# Reading a minibinder's interface with SarZ

The starting design is a 92-residue helical minibinder that lies against SarZ, a bacterial helix-turn-helix transcriptional regulator, mainly through its second helix. All structures and binding outcomes here are computed predictions, not laboratory measurements.

Target sequence: MPEKPMLQTIAYLMVQVCRAHRNQASVVLAELGLHTGQEILLMHLWENDGLIQSELALLMEVEPPTLTKMLHRMEKVRLLERRRDEQDARSYRIYLTDKGRALFEPVTHVWNVQENRILTDLTLEEQLLFRRLLLQVRSNLT

Starting binder: GIEELKKKIFNHISRADDKVDEAEKFAKSLSGDDKEEVEALIKELDELDDKYLEVYGVVAIYGGMTEDETNKTLSELDDEYDKLDKKLKELQ

Binder helix 2 runs from the target's Arg73 and Lys76, past Met70 and the loop holding His35 and Thr36, to Arg22 and Glu39. Helix 1 covers target Pro65, Thr66 and Lys69, while helix 3 reaches target Arg19. Each variant is made from the best design so far, the incumbent, and compared with it. Substitutions always refer to the binder.

## Helix 2 and its flanks

How does D46E/G57F/M65I affect predicted recognition of the target?

Result: Predicted recognition improves, and this variant becomes the incumbent. In helix 2, Gly57 only grazes target Thr36, whereas Phe57 settles against target Gly37, Met60, Val62 and Met70, a largely nonpolar patch suited to a ring. Glu46 keeps the salt bridge to target Lys76 but trades polar bonds with Arg73 for packing. Loop residue 65 stays marginal. Filling the patch may help, though no substitution is isolated.

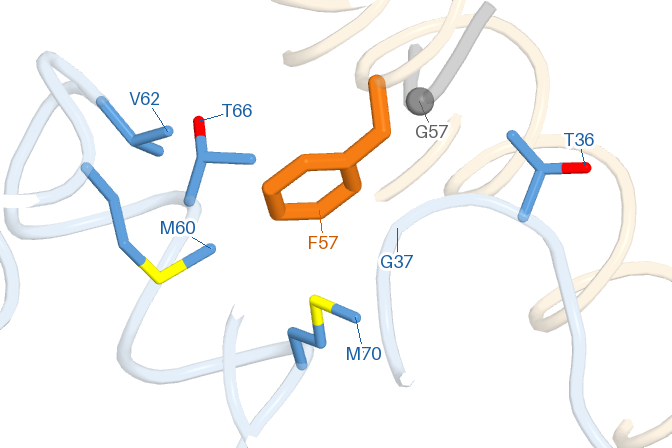
G57F beside target Gly37, Met60, Val62 and Met70, with the old side chain gray, the new one orange and target residues blue. Each close-up shows one of several predicted models, with close polar atoms joined by dashes; the text goes by what most predictions agree on, which may be fewer bonds.

If the F10Y/G63F variant were made, would it be expected to lose grip?

Result: Yes, its modelled grip loosens. On helix 1, Tyr10 covers target Pro65, Thr66 and Lys69 just as phenylalanine does. In the loop, Phe63 keeps its backbone hydrogen bond to target Arg22, but neighbouring Gly64 loses its own. The turn may need glycine's flexibility.

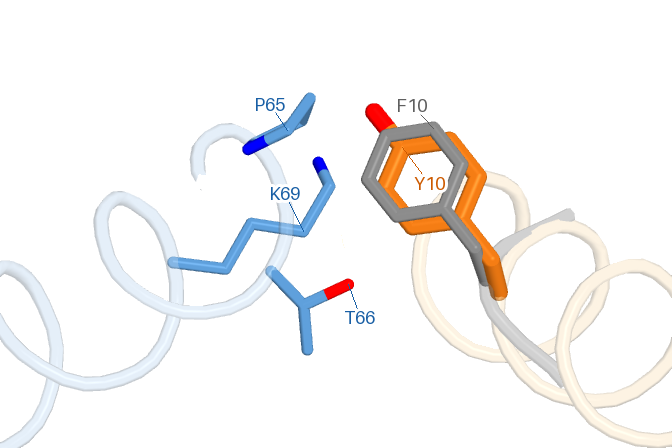
F10Y with target Pro65, Thr66 and Lys69.

Is L53F/E54F a neutral change for predicted binding?

Result: No, it is predicted to be severely detrimental, and no reliable bound arrangement emerges. In the incumbent's helix 2, Leu53 nestles against target Lys69, Met70 and Arg73, while Glu54 hydrogen-bonds to target Thr36, including its backbone. Phenylalanine cannot supply those bonds, and the added rings may crowd the interface.

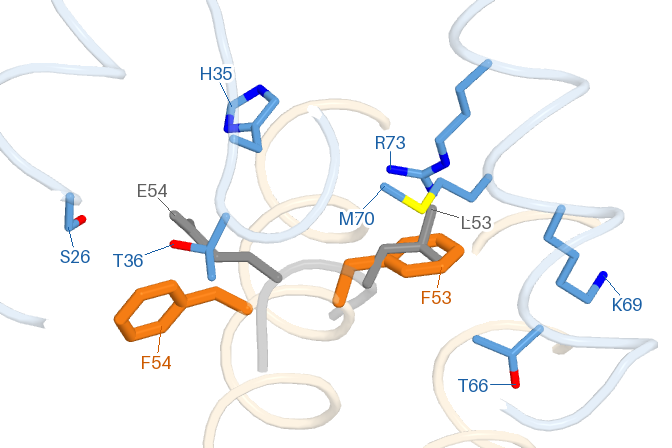
L53F/E54F near target Thr36, Lys69, Met70 and Arg73.

Could D49N/I61M weaken the modelled interaction?

Result: Unlikely; it is predicted to stay similar, so the incumbent remains. Asn49 gives up aspartate's contact with target Arg73. Further along helix 2, Met61 lies against target Ile40 and Met60, where isoleucine meets Val62. Exchanging one nonpolar contact for another plausibly costs little.

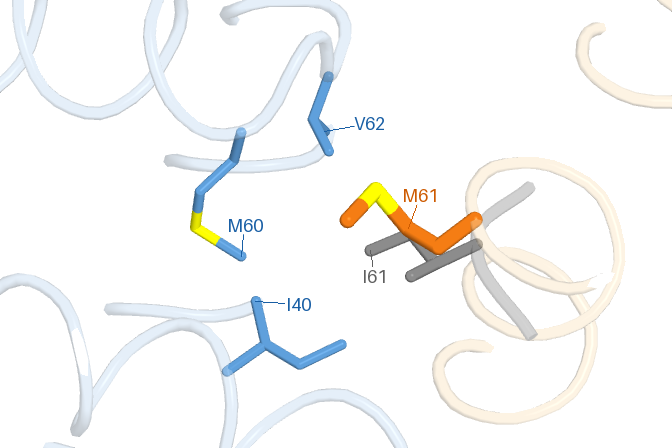
I61M with target Ile40, Met60 and Val62.

What does E54S/Y62R do to predicted recognition?

Result: It suffers greatly, leaving the binder's placement uncertain. Serine is probably too short to reproduce Glu54's bonds to target Thr36. Tyr62, at the end of helix 2, rests against target Arg22, Thr36 and Ile40 and hydrogen-bonds to Glu39. Arginine might pair with Glu39, but it removes the ring and brings positive charge near Arg22.

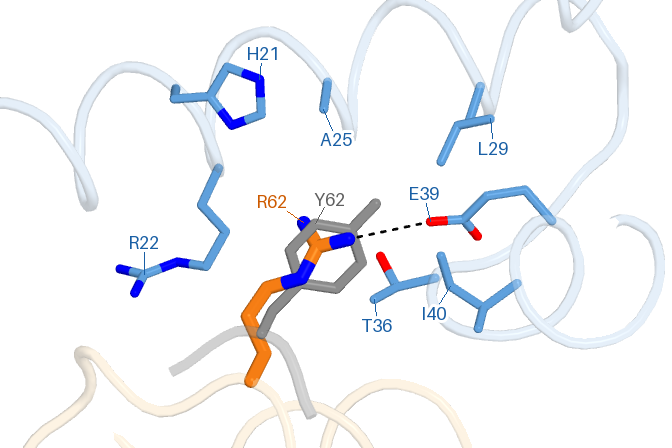
Y62R near target Arg22, Thr36, Glu39 and Ile40.

Would the E46D/Y62F variant be expected to lose its hold?

Result: Yes, its predicted hold loosens sharply. Asp46, the starting residue, forms salt bridges with target Arg73 and Lys76. Phe62 lacks the hydroxyl that bonds to target Glu39, and it leaves Thr36 and Ile40, lying against His21 and Arg22. Binder Glu54 also loses its bond to the Thr36 backbone. The missing hydroxyl is the likelier cause, perhaps because it positions this end of the helix.

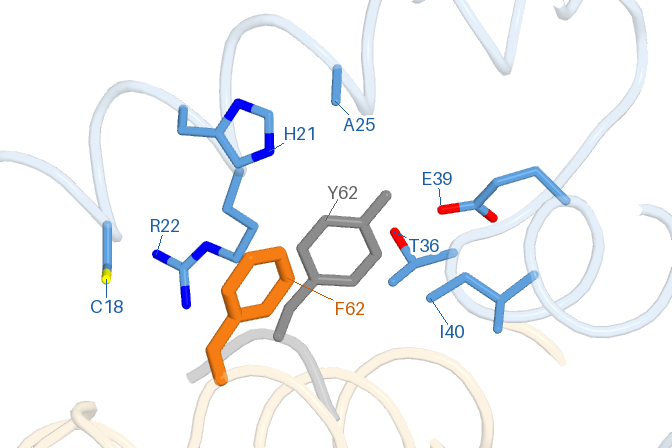
Y62F with target His21, Arg22, Thr36 and Glu39.

Is F57N/I65M neutral as far as modelled binding goes?

Result: Yes, it is predicted to be about neutral, and the incumbent stays. Asn57 loses target Met60 and Val62 but keeps Gly37 and Met70 and adds a hydrogen bond to the Thr36 backbone. Met65, like isoleucine, merely brushes target Arg22. The new bond may offset the lost packing, so position 57 does not seem to require a ring.

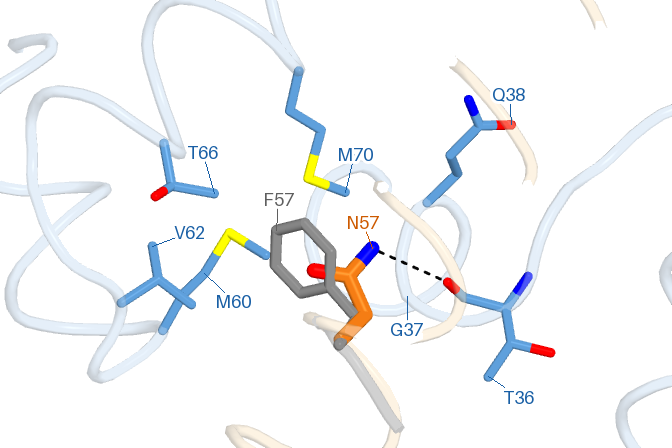
F57N with target Thr36, Gly37, Met60, Val62 and Met70.

## Around the target's basic residues and His35 loop

Could F10Y/I13H/E46I weaken the predicted interaction?

Result: Yes, it likely weakens it greatly, and the model finds no dependable complex. On helix 1, Tyr10 adds a hydroxyl beside target Pro65, and polar histidine replaces the Ile13 that leans on target Lys69. Ile46 cannot keep glutamate's salt bridge to target Lys76. Losing that charge or the Ile13 packing could be responsible.

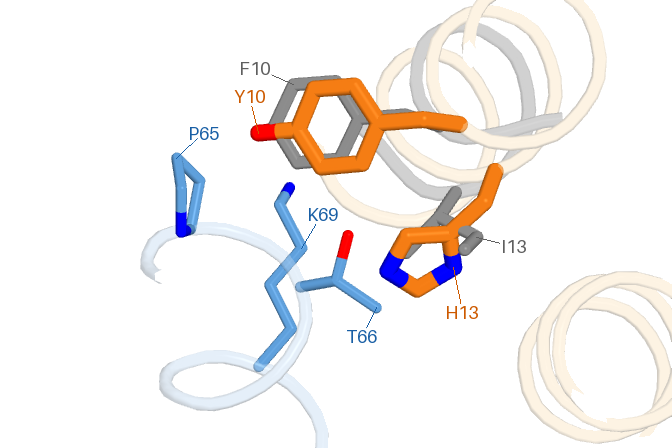
F10Y/I13H near target Pro65, Thr66 and Lys69.

How is recognition expected to respond to D50L/E54D/G63D?

Result: Predicted recognition falls steeply, with no trustworthy docking. Asp50, in helix 2, touches target His35 and pairs with Arg73, a salt bridge leucine cannot make. Asp54 keeps its charge but has less reach toward target Thr36, and Asp63 replaces a flexible loop glycine. Any of these could contribute.

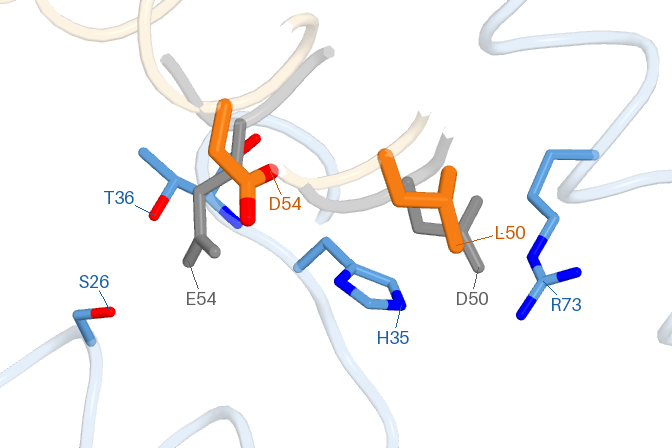
E54D/D50L near target His35, Thr36 and Arg73.

If E3H/D50E/G64I were made, would its modelled grip slip?

Result: Yes, it is predicted to slip badly. His3, on helix 1, removes a like-charge encounter with target Glu63, which ought to help. Glu50 still pairs with target Arg73 but leaves His35, and Ile64 forfeits glycine's backbone bond to target Arg22, only skimming Val15. Binder Glu24 also loses its bridge to target Lys76. Aspartate's shorter length and the loop glycine may both matter.

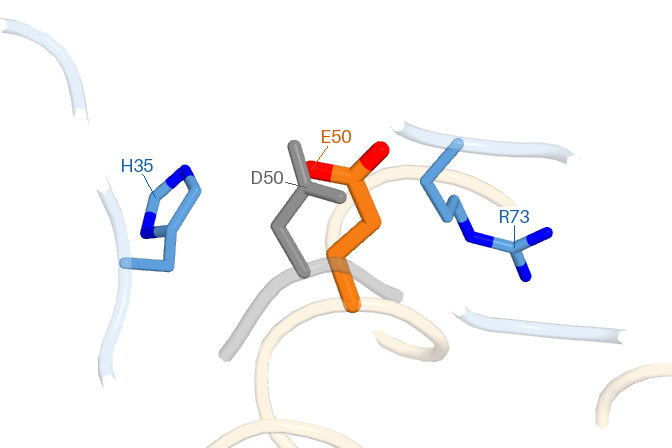
D50E with target His35 and Arg73.

Is S14K/D50W a neutral change in the model?

Result: No, it is predicted to be strongly detrimental. Residue 14 on helix 1 hardly meets target Lys69 either way. Trp50 spreads over target His35, Gln38, Arg73 and Met74 but cannot form aspartate's salt bridge. Meanwhile binder Leu53 parts from target Lys69 and Arg73, and binder Glu54 loses a hydrogen bond to Thr36. The bulky ring seems to gain contact at its neighbours' expense.

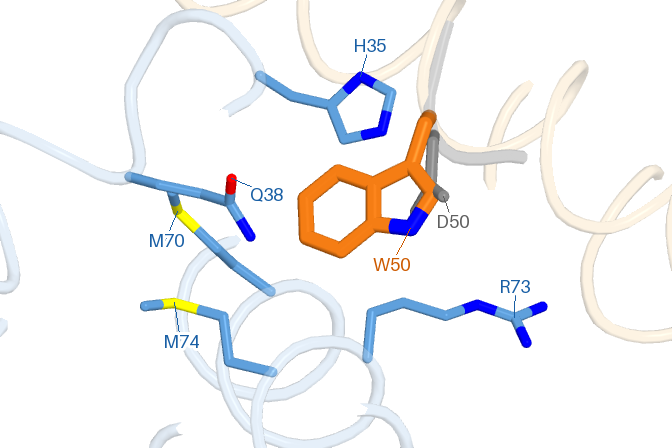
D50W with target His35, Gln38, Arg73 and Met74.

Could E54N/F57G/V58F weaken the computed interaction?

Result: Yes, it likely weakens it. Asn54 preserves the hydrogen bonds to target Thr36, but Gly57 vacates the patch around target Met60, Val62 and Met70, and binder Leu53 slips off Lys69 and Met70. Phe58 extends valine's contact with target Arg22 to Ser26 and Thr36, apparently without making up for the hollow.

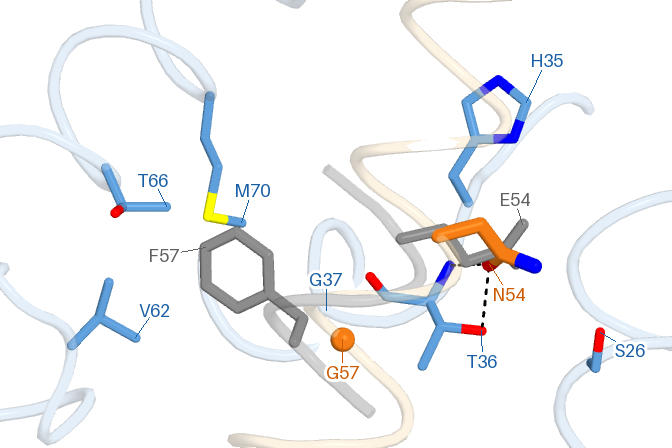
E54N/F57G with target Thr36, Gly37, Val62 and Met70.

## The outer helices and the central face

What is the expected effect of K7E/T70V on recognition?

Result: Predicted recognition improves, making this variant the incumbent. Neither position 7 on helix 1 nor position 70 on helix 3 keeps a consistent contact with the target, before or after. Binder Tyr62 even loses touch with target Ile40. The contacts do not explain the gain.

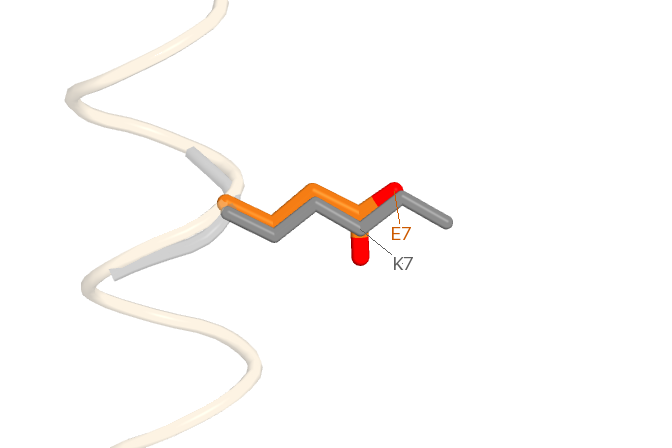
K7E, with no target residue close enough to be drawn.

Would F57I/I61V be expected to cost the binder some grip?

Result: Yes, its predicted grip loosens greatly. Ile57 keeps target Met70 and meets Thr36, but drops Gly37, Val62 and Thr66. The shorter Val61 scarcely reaches target Val62, and binder Glu54 loses its bond to the Thr36 backbone. Asparagine is tolerated at 57, so size alone is an unlikely explanation. Isoleucine offers neither its hydrogen bond nor phenylalanine's reach, and trimming residue 61 may compound the loss.

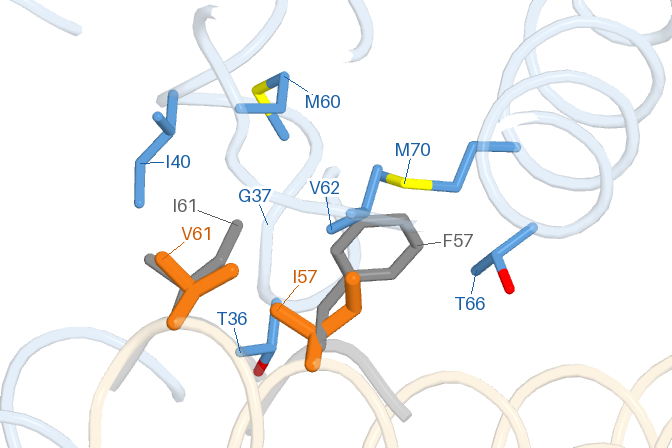
F57I/I61V with target Thr36, Ile40, Val62 and Met70.

Is D17E/L53Y/Y56A neutral for predicted binding?

Result: No, it is predicted to be very detrimental, and the binder has no convincing placement. Glu17 lengthens the helix 1 acid that pairs with target Lys69. Tyr53 puts a ring into leucine's seat beside target Met70. Ala56 removes a helix 2 tyrosine that covers target Val62 and Thr66 and bonds to the Glu63 backbone. Crowding at 53 and a gap at 56 are both plausible causes.

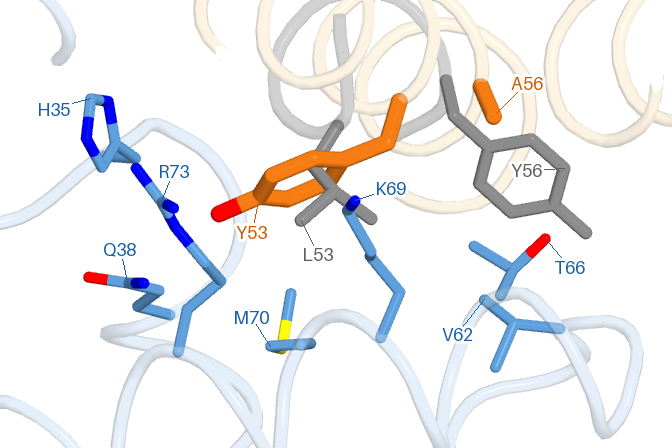
L53Y/Y56A near target Val62, Thr66, Lys69 and Met70.

Could F10Y/S29T weaken the modelled interaction?

Result: Unlikely; it is expected to stay similar, and the incumbent is kept. Tyr10 again matches phenylalanine's contacts with target Pro65, Thr66 and Lys69, while position 29 on helix 1 has no lasting target contact with either residue. The hydroxyl at 10 looks harmless, which points toward G63F as the problem in the earlier F10Y/G63F variant.

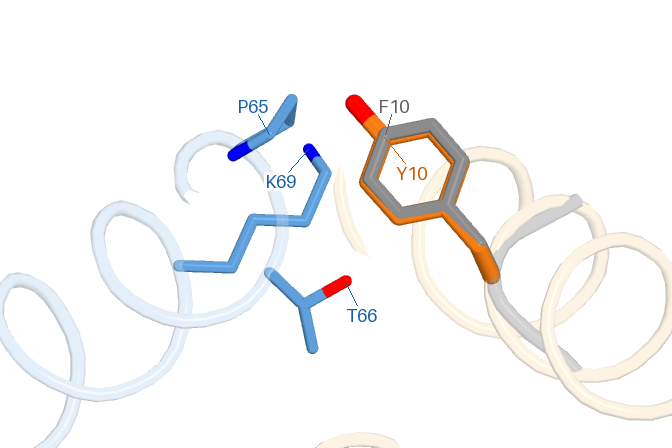
F10Y beside target Pro65, Thr66 and Lys69.

How does F10Y/D49L bear on predicted recognition?

Result: Predicted recognition improves, and this variant becomes the incumbent. Tyr10 keeps the same partners. Where Asp49 only brushes target Arg73, Leu49 rests against it, plausibly along the hydrocarbon part of the side chain. Binder Asp17 also draws snug against target Lys69. Since F10Y/S29T changes little, D49L is the likelier contributor, though it is never tried alone.

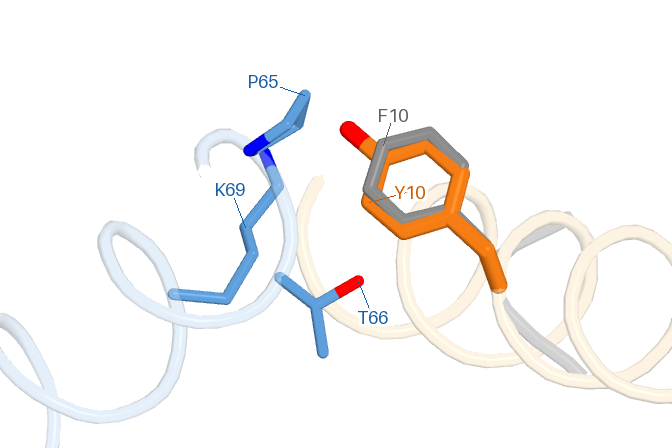
F10Y against target Pro65, Thr66 and Lys69.

## What SarZ asks of a binder

The best design overall carries K7E/F10Y/D46E/D49L/G57F/M65I/T70V. It is predicted to bind far better than the start, and its interface is modelled with confidence.

Final binder: GIEELKEKIYNHISRADDKVDEAEKFAKSLSGDDKEEVEALIKELEELLDKYLEVYFVVAIYGGITEDEVNKTLSELDDEYDKLDKKLKELQ

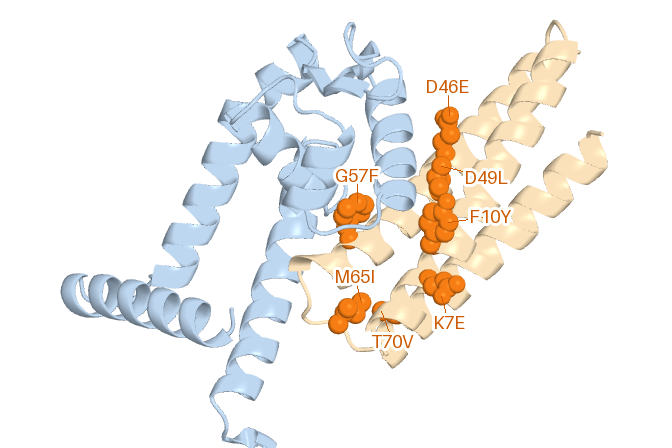
The whole final complex, with the target pale blue, the binder pale orange and side chains that differ from the start as orange spheres.

The predictions favor acids facing the target's basic residues: binder Asp17 at Lys69, Glu24 and Glu46 at Lys76, Asp50 at Arg73, and Glu69 at Arg19. Nonpolar support lies alongside them, with binder Ile13 against target Lys69, Leu49 against Arg73, and either phenylalanine or tyrosine at position 10 over Pro65.

In the centre, they favor binder Leu53, Tyr56, Phe57 and Ile61 over the surface formed by target Ile40, Met60, Val62, Thr66 and Met70. Asparagine at 57 and methionine at 61 appear tolerable. Polar anchoring comes from binder Glu54 at target Thr36, the Tyr62 hydroxyl at target Glu39, and loop glycines 63 and 64, whose backbones meet target Arg22.

Variants are predicted to fare worse when they put a ring at binder position 53, replace Asp50, Glu54, Tyr62 or either loop glycine, or strip the side chain from 56 or 57. Because these substitutions always come with others, each warning is an inference, but together they suggest avoiding added bulk wherever it displaces a hydrogen bond or salt bridge.